# Side-chain substitutions in a minibinder against a DUF2203 protein

The site on this DUF2203 domain-containing protein, from a Gemmatimonadota bacterium, posed a mixed chemical problem. Its helices displayed aromatic and aliphatic side chains among arginines and glutamates, next to a loop with exposed backbone. A binder had to cover the greasy surface without stranding the polar groups around it.

Target sequence: MEPTHQPFTPASASRTLPLVSRIVLEAIELKREWRAAIHRFELLQVEADTGAESAAAREARRDAEGLAGRIDGCLEELAQVGCRMRDLERGLVEFPAELEGRPVLLSWQVGESEVAHWYEREDGPTERRPLDDLFALWGS

Starting minibinder, 89 residues: MSEEEFERYKKAAKALVDLLEKTDDPLARRGELLEAISNLEKIYEAHEGGGFLARFAAKIRKFAETGNAEELREMIDQAKSLVVMAVVL

Predicted structure:
């Protein structure tokens, strides 16, 4: 979706999933690699007796920086689609939507075949509810 | 921690570290540096679970207290990098 994003429906959000799922899976892998790099920096620098940065610690930190930049690129790609990563660890994405004129969030998590959950904007993903029969006809 | 509170900590940490980048005398500004590290600690704890930045903060406190300005300056560079990454994550 371009910068002028109209509200999603479950159908229109689900149509983005071939692209969105690839971006999310890449971001998850990049985050795993980032955590490994930060852990190396911790062992090499934070636990050292000196504040001076060894070449190995700097390399680990630079690796982490590059990975964070790649993750930021993934988040920007999702924003261009019109959605947002809510929980990178779980691969949870939210899509702005409307239910009976009020703003809500549709949500999708890695492993789900379609966008089939939602929550109120003021709530969080712990309040995700399935799109049951009540939502079956929502802008199909 | 609420999303608004978390974003406030990210903004405050970035602002303090950006200010400290301009200082020639980090020992004179050690209180501000320690505050920035505390905000980073809250950010990273919310996302990564614990202890890494507490140890880094303790290390920065040590060098701020002992007057080892050259090493403290290098640790400011490291803190800046951590803030930049926290904005992404």

All structures and binding effects here came from computation, not measurement.

## Glu71 to His and Ser81 to Glu

Binder Glu71 hydrogen-bonded to target Thr50 and the Gly51 backbone, while binder Ser81 sat against target Arg61 and Glu65, bonding to the latter. Carrying His71 and Glu81, the binder was predicted to attach far less firmly. No reliable pose emerged. Repulsion from target Glu65 was plausible, but either substitution could have been responsible.

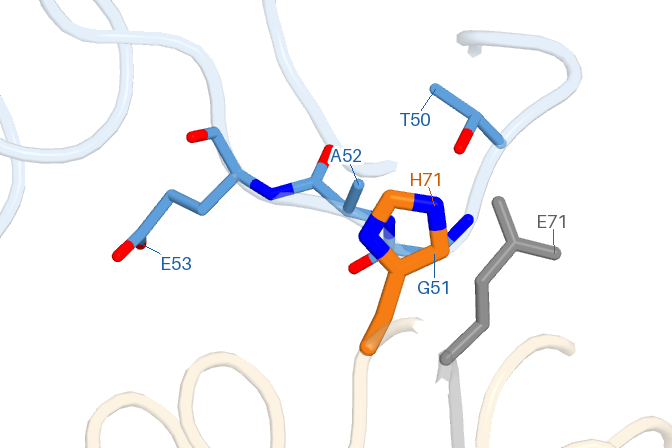
Glu71 to His, laid onto the earlier pose near target Thr50 and Gly51, with the old side chain gray, the new one orange and target residues blue. The close-ups each come from a single predicted structure, whose polar contacts are dashed; the text goes by what most predictions agree on, which may be fewer bonds.

## Phe56 to His and Phe63 to Pro

In binder helix 3, Phe56 touched target Val46, and Phe63 covered the target loop from Asp49 to Gly51. With histidine and proline in their places, the modelled grip loosened sharply. The binder could not be placed confidently; lost hydrophobic contact or a proline-distorted helix may have contributed.

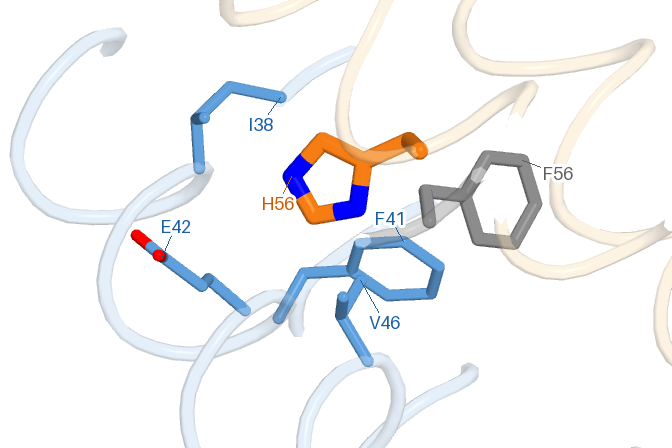
Phe56 to His, laid onto the earlier pose near target Ile38, Phe41, Glu42 and Val46.

## Lys59 to Ala

Binder Lys59 hydrogen-bonded to the backbone of target Gln45, Ala48 and Thr50. It was shortened to alanine, and the computed outcome was a steep decline. The pose became uncertain, presumably because a methyl group could not replace those bonds.

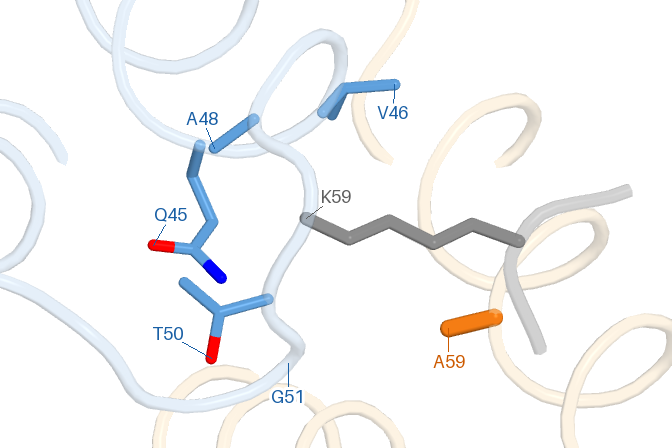
Lys59 to Ala, laid onto the earlier pose near target Gln45, Ala48 and Thr50.

## Phe56 to Leu

Leucine alone replaced the binder ring resting on target Val46. This variant was predicted to bind far less strongly. No dependable pose remained to explain why, though hydrophobicity alone was apparently insufficient here in the starting design.

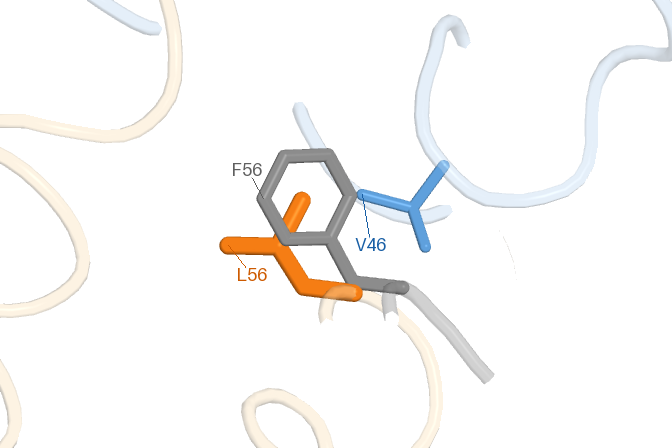
Phe56 to Leu, beside target Val46.

## Phe63 to Ile and Ser81 to Leu

Binder Phe63 lay over the target loop, and Ser81 bonded to target Glu65. Once isoleucine and leucine were introduced, the design became a weaker binder in the model. The pose shifted, with Ile63 grazing target Gly51 and Leu81 meeting target Ile38, Phe41 and Arg61. The new packing seemingly did not repay the lost loop contacts and hydrogen bonds.

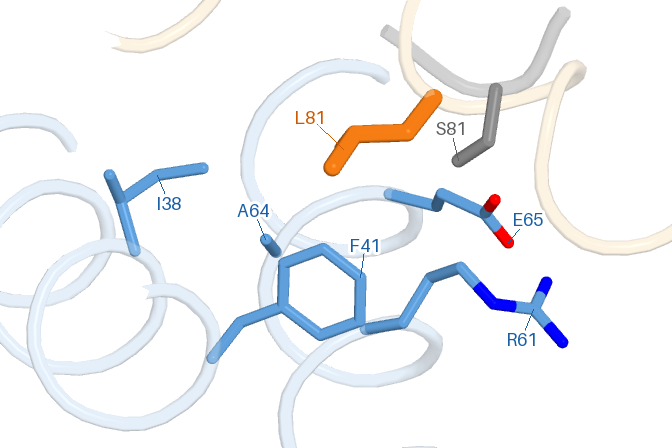
Ser81 to Leu, among target Ile38, Phe41, Arg61 and Glu65.

## Glu3 to Arg and Lys59 to Arg

Binder Glu3 formed salt bridges with target Arg84 and Arg86, while Lys59 held the target backbone. With arginine at both positions, predicted binding was about level with the starting design, which was kept. Arg3 found no steady partner, but Arg59 still bonded to the backbone of target Gln45 and Thr50. This suggested that the salt bridges were dispensable and that another long donor could replace lysine.

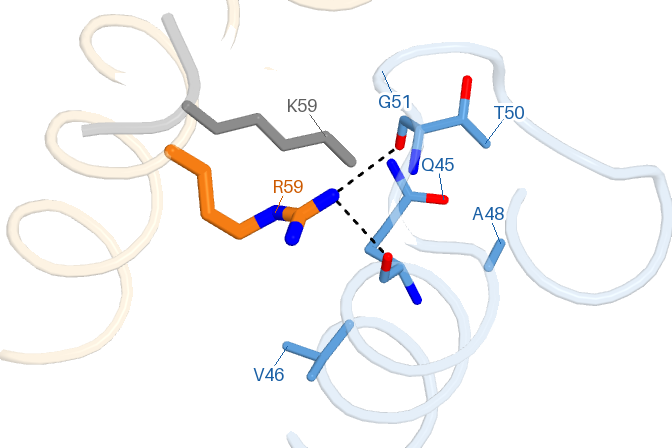
Lys59 to Arg, near target Gln45, Val46 and Thr50.

## Ser81 to Asn

Binder Ser81, in helix 4 against target Arg61 and Glu65, was changed on its own. Carrying asparagine, the binder was expected to attach much less firmly. No convincing pose was found; perhaps the larger amide did not fit where the hydroxyl had.

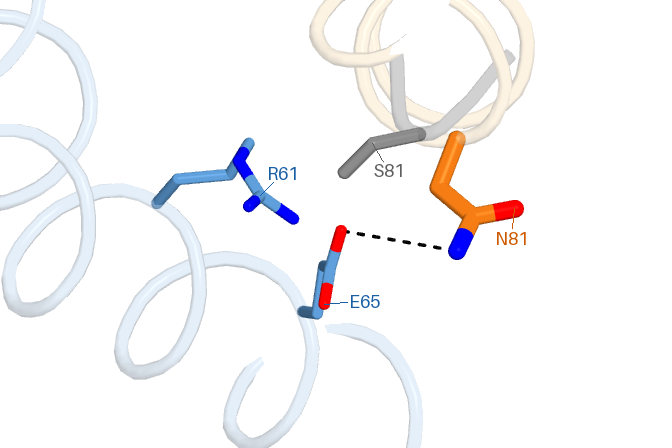
Ser81 to Asn, beside target Arg61 and Glu65.

## Glu3 to Asn and Leu89 to Glu

Binder Glu3 paired with target arginines, and the terminal Leu89 nestled against target Lys31, Trp34 and Ile71. With Asn3 and Glu89, the predicted grip slackened greatly. The pose was unresolved. A carboxylate on that largely nonpolar patch was the likelier cause, although it was not tested alone.

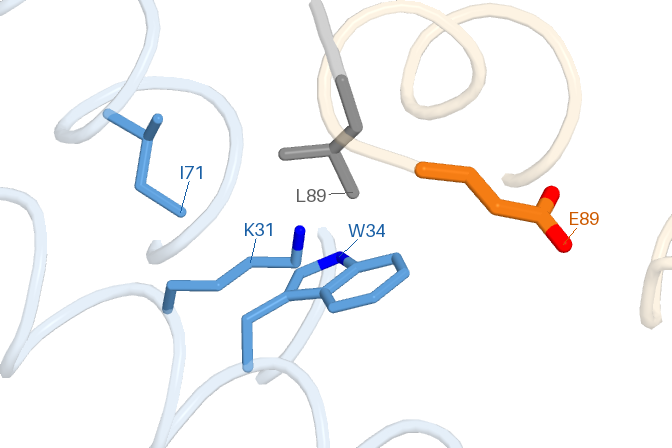
Leu89 to Glu, near target Lys31, Trp34 and Ile71.

## Gly67 to Ala and Met85 to Phe

Gly67, in a binder loop, had no steady target contact, whereas Met85 in helix 4 touched target Trp34, Ile38, Ala64, Glu65 and Ala68. They became alanine and phenylalanine, and the computed outcome was a large improvement. Both were carried forward in the best design so far.

Phe85 met target Trp34, Ile38, Ala64 and Glu65, while Ala67 stayed off the interface. The pose shifted: binder Phe56 reached target Phe41, binder Glu74 paired with target Arg58 while nearing the like-charged Glu53, and binder Glu71 lost its hydrogen bonds to the loop. A rigid ring may have suited the hydrophobic patch, and alanine may have steadied the binder, but their effects were not separated.

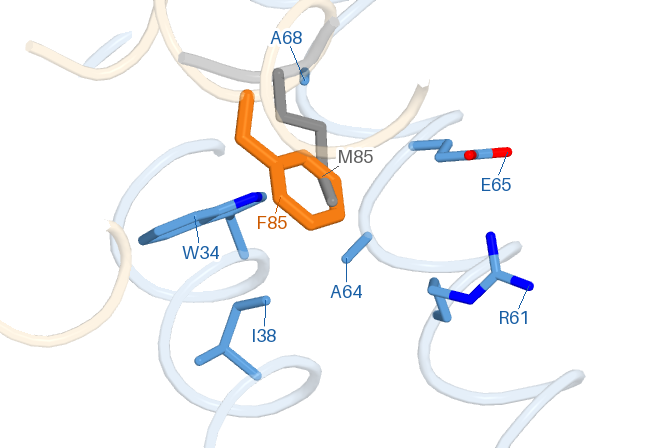
Met85 to Phe, among target Trp34, Ile38, Ala64 and Glu65.

## Lys59 to Phe and Val84 to Trp

Binder Lys59 now bonded to the backbone of target Gln45, and Val84 touched target Glu65. The variant with Phe59 and Trp84 was predicted to bind less strongly than the best design so far. Trp84 spread across target Glu65, Ala68, Gly69 and Asp72, but Phe59 had no steady partner and the pose moved. Contacts lost along binder helix 3 may have outweighed those gained.

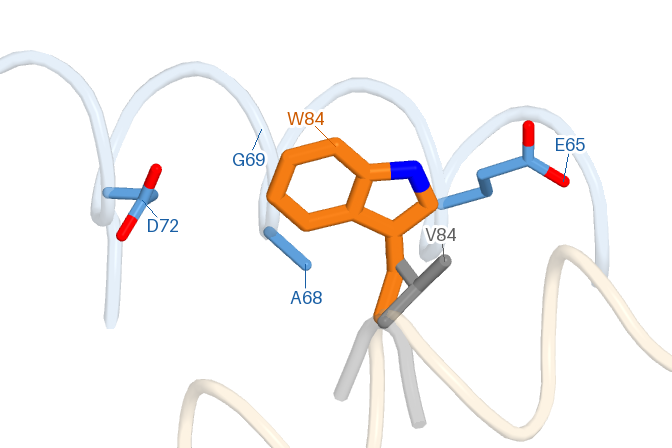
Val84 to Trp, near target Glu65, Ala68, Gly69 and Asp72.

## Phe52 to Asn and Phe56 to Ile

Binder Phe52 lay against target Ile38, Phe41 and Glu42, and binder Phe56 also touched target Phe41. Once asparagine and isoleucine were introduced, modelled binding was neither clearly tighter nor weaker, and they were not kept. Asn52 met target Glu42 and Val46, and Ile56 met target Phe41, Gln45 and Val46. Binder Leu53 took over the former partners of Phe52, which probably compensated.

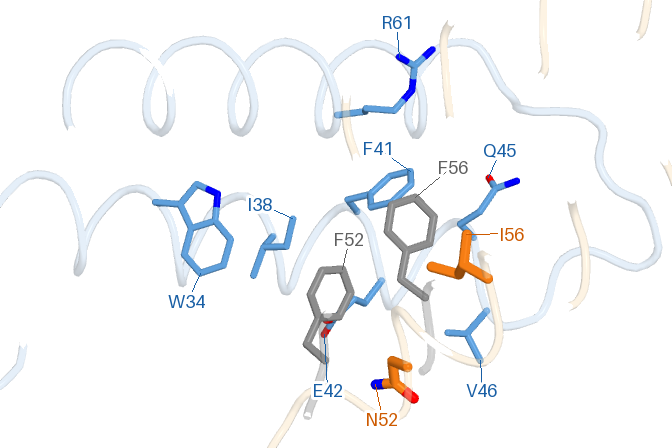
Phe52 to Asn and Phe56 to Ile, near target Ile38, Phe41, Glu42 and Val46.

## Met75 to Lys

Binder Met75, in helix 4, only brushed target Gly51. With lysine there, predicted binding showed a gain over the best design so far, and the substitution was carried forward. Lys75 hydrogen-bonded to the backbone of target Gly51, where an amine probably suited the exposed carbonyl better than a thioether did. Elsewhere, binder Leu53 reached target Trp34 and binder Glu3 paired with target Arg84, while binder Lys59 lost its backbone bond.

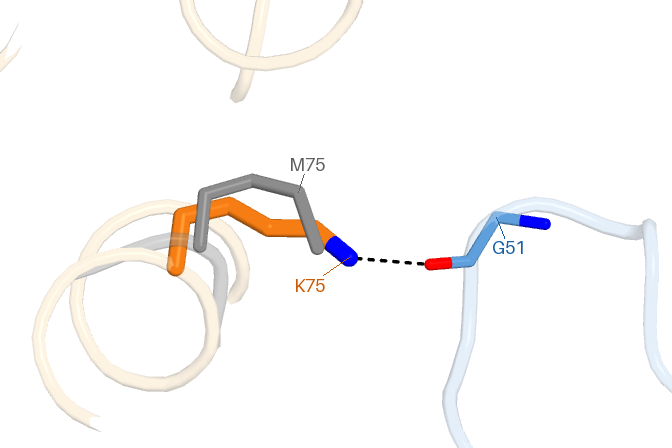
Met75 to Lys, beside target Gly51.

## Glu3 to Leu and Ser81 to Gln

Binder Glu3 bridged to target Arg84, and Ser81 now hydrogen-bonded to target Arg61 and Glu65. Carrying leucine and glutamine, the binder was predicted to hold far less firmly. Leu3 skimmed target Arg86, and Gln81 kept the serine's partners, so local contacts explained little. The longer side chain might have nudged the helices apart, since binder Phe52, Phe63 and Glu74 all lost contacts.

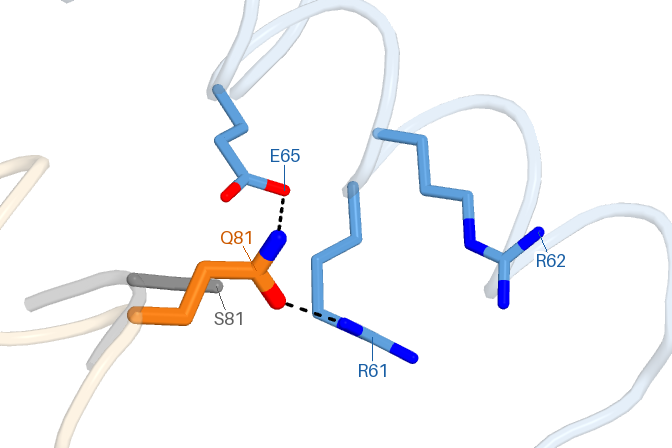
Ser81 to Gln, near target Arg61, Arg62 and Glu65.

## Phe52 to Gln

Binder Phe52 covered target Ile38, Phe41, Glu42 and Gln45. With glutamine, the computed grip neither tightened nor loosened appreciably, so phenylalanine stayed. Gln52 still touched target Ile38 and hydrogen-bonded to Glu42, apparently trading some packing for a polar bond.

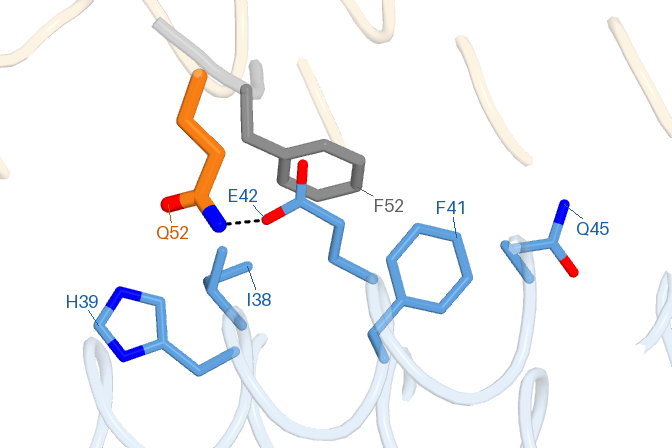
Phe52 to Gln, among target Ile38, Phe41, Glu42 and Gln45.

## Phe52 to Leu and Phe56 to Val

Both binder rings touched target Phe41 and Gln45. They were reduced to leucine and valine, and the predicted outcome was a decline. Leu52 met target His39 and Glu42, and Val56 met target Phe41 and Glu42. Together, the smaller side chains probably covered this helix less well.

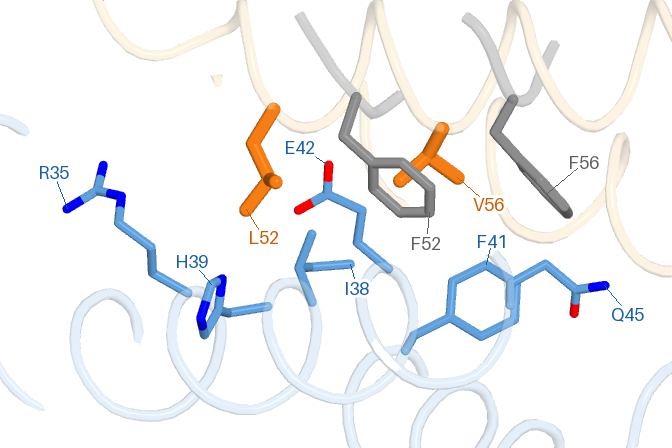
Phe52 to Leu and Phe56 to Val, near target His39, Phe41, Glu42 and Gln45.

## Glu3 to Val

Valine replaced the helix 1 glutamate that paired with target Arg84. This variant was expected to bind about as strongly as the best design so far and was not kept. Val3 made no lasting contact, again suggesting that the salt bridge contributed little.

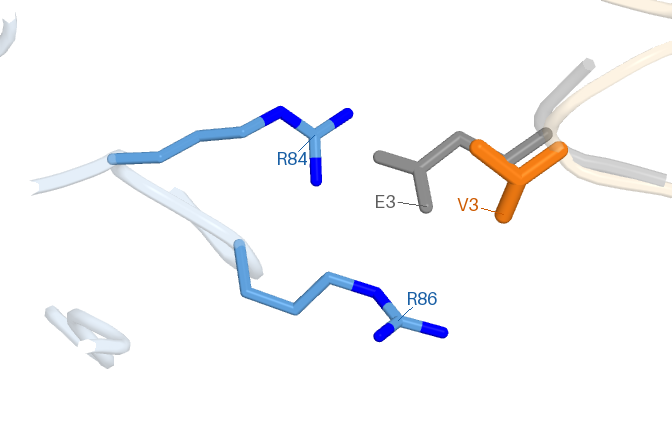
Glu3 to Val, near target Arg84 and Arg86.

## Phe52 to Lys and Lys59 to His

Binder Phe52 rested around target Phe41, while Lys59 by now only grazed target Gln45 and Asp49. Once Lys52 and His59 were introduced, predicted binding hardly changed, and neither was retained. Lys52 formed a salt bridge with target Glu42 and a hydrogen bond with His39, and binder His59 bonded to the backbone of target Gln45 and Thr50. These polar gains may have offset the lost aromatic packing.

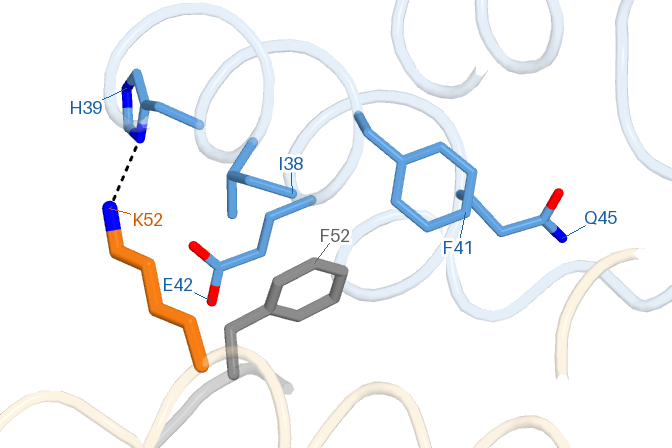
Phe52 to Lys, near target Ile38, His39 and Glu42.

## Val84 to Lys

Binder Val84 made only glancing contact with target Glu65, Ala68 and Gly69. For the lysine variant, computed binding was roughly at parity with the best design so far, which stood. Lys84 formed a salt bridge with target Glu65, perhaps gaining no more than it cost to desolvate the charges.

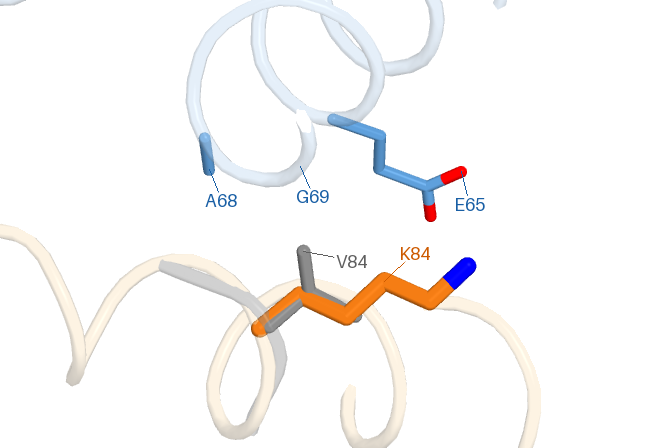
Val84 to Lys, near target Glu65, Ala68 and Gly69.

## Gly67 to Ala, Met75 to Lys and Met85 to Phe together

The best design overall carried these three substitutions. It was predicted to bind far better than the start, with a confidently modelled interface.

Final sequence: MSEEEFERYKKAAKALVDLLEKTDDPLARRGELLEAISNLEKIYEAHEGGGFLARFAAKIRKFAETANAEELREKIDQAKSLVVFAVVL

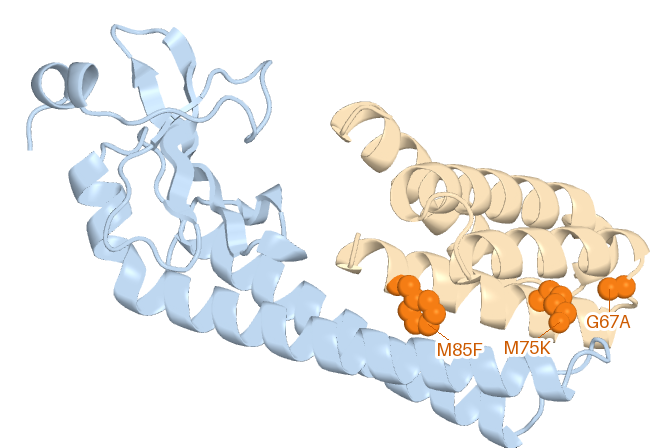
The final complex, with the target pale blue, the binder pale orange and the substituted side chains as orange spheres.

The predictions favored an interface carried by binder helices 3 and 4. On helix 4, they favored phenylalanine at 85 against target Trp34 and Ile38 (introduced together with Ala67), a small serine at 81 against target Arg61 and Glu65, and lysine at 75 donating to the backbone of target Gly51. On helix 3, phenylalanine was the safest choice at 56, although isoleucine was tolerated alongside Asn52. Position 52 accepted polar side chains facing target Glu42, and 59 fared best with a hydrogen-bond donor.

Salt bridges from binder positions 3 and 84 offered little predicted benefit. The predictions argued against enlarging Ser81 and, at least in the starting pose, against Leu56 or Ala59. With less certainty, because the evidence came from paired substitutions, they also argued against replacing Phe63 or putting an acid in place of Leu89.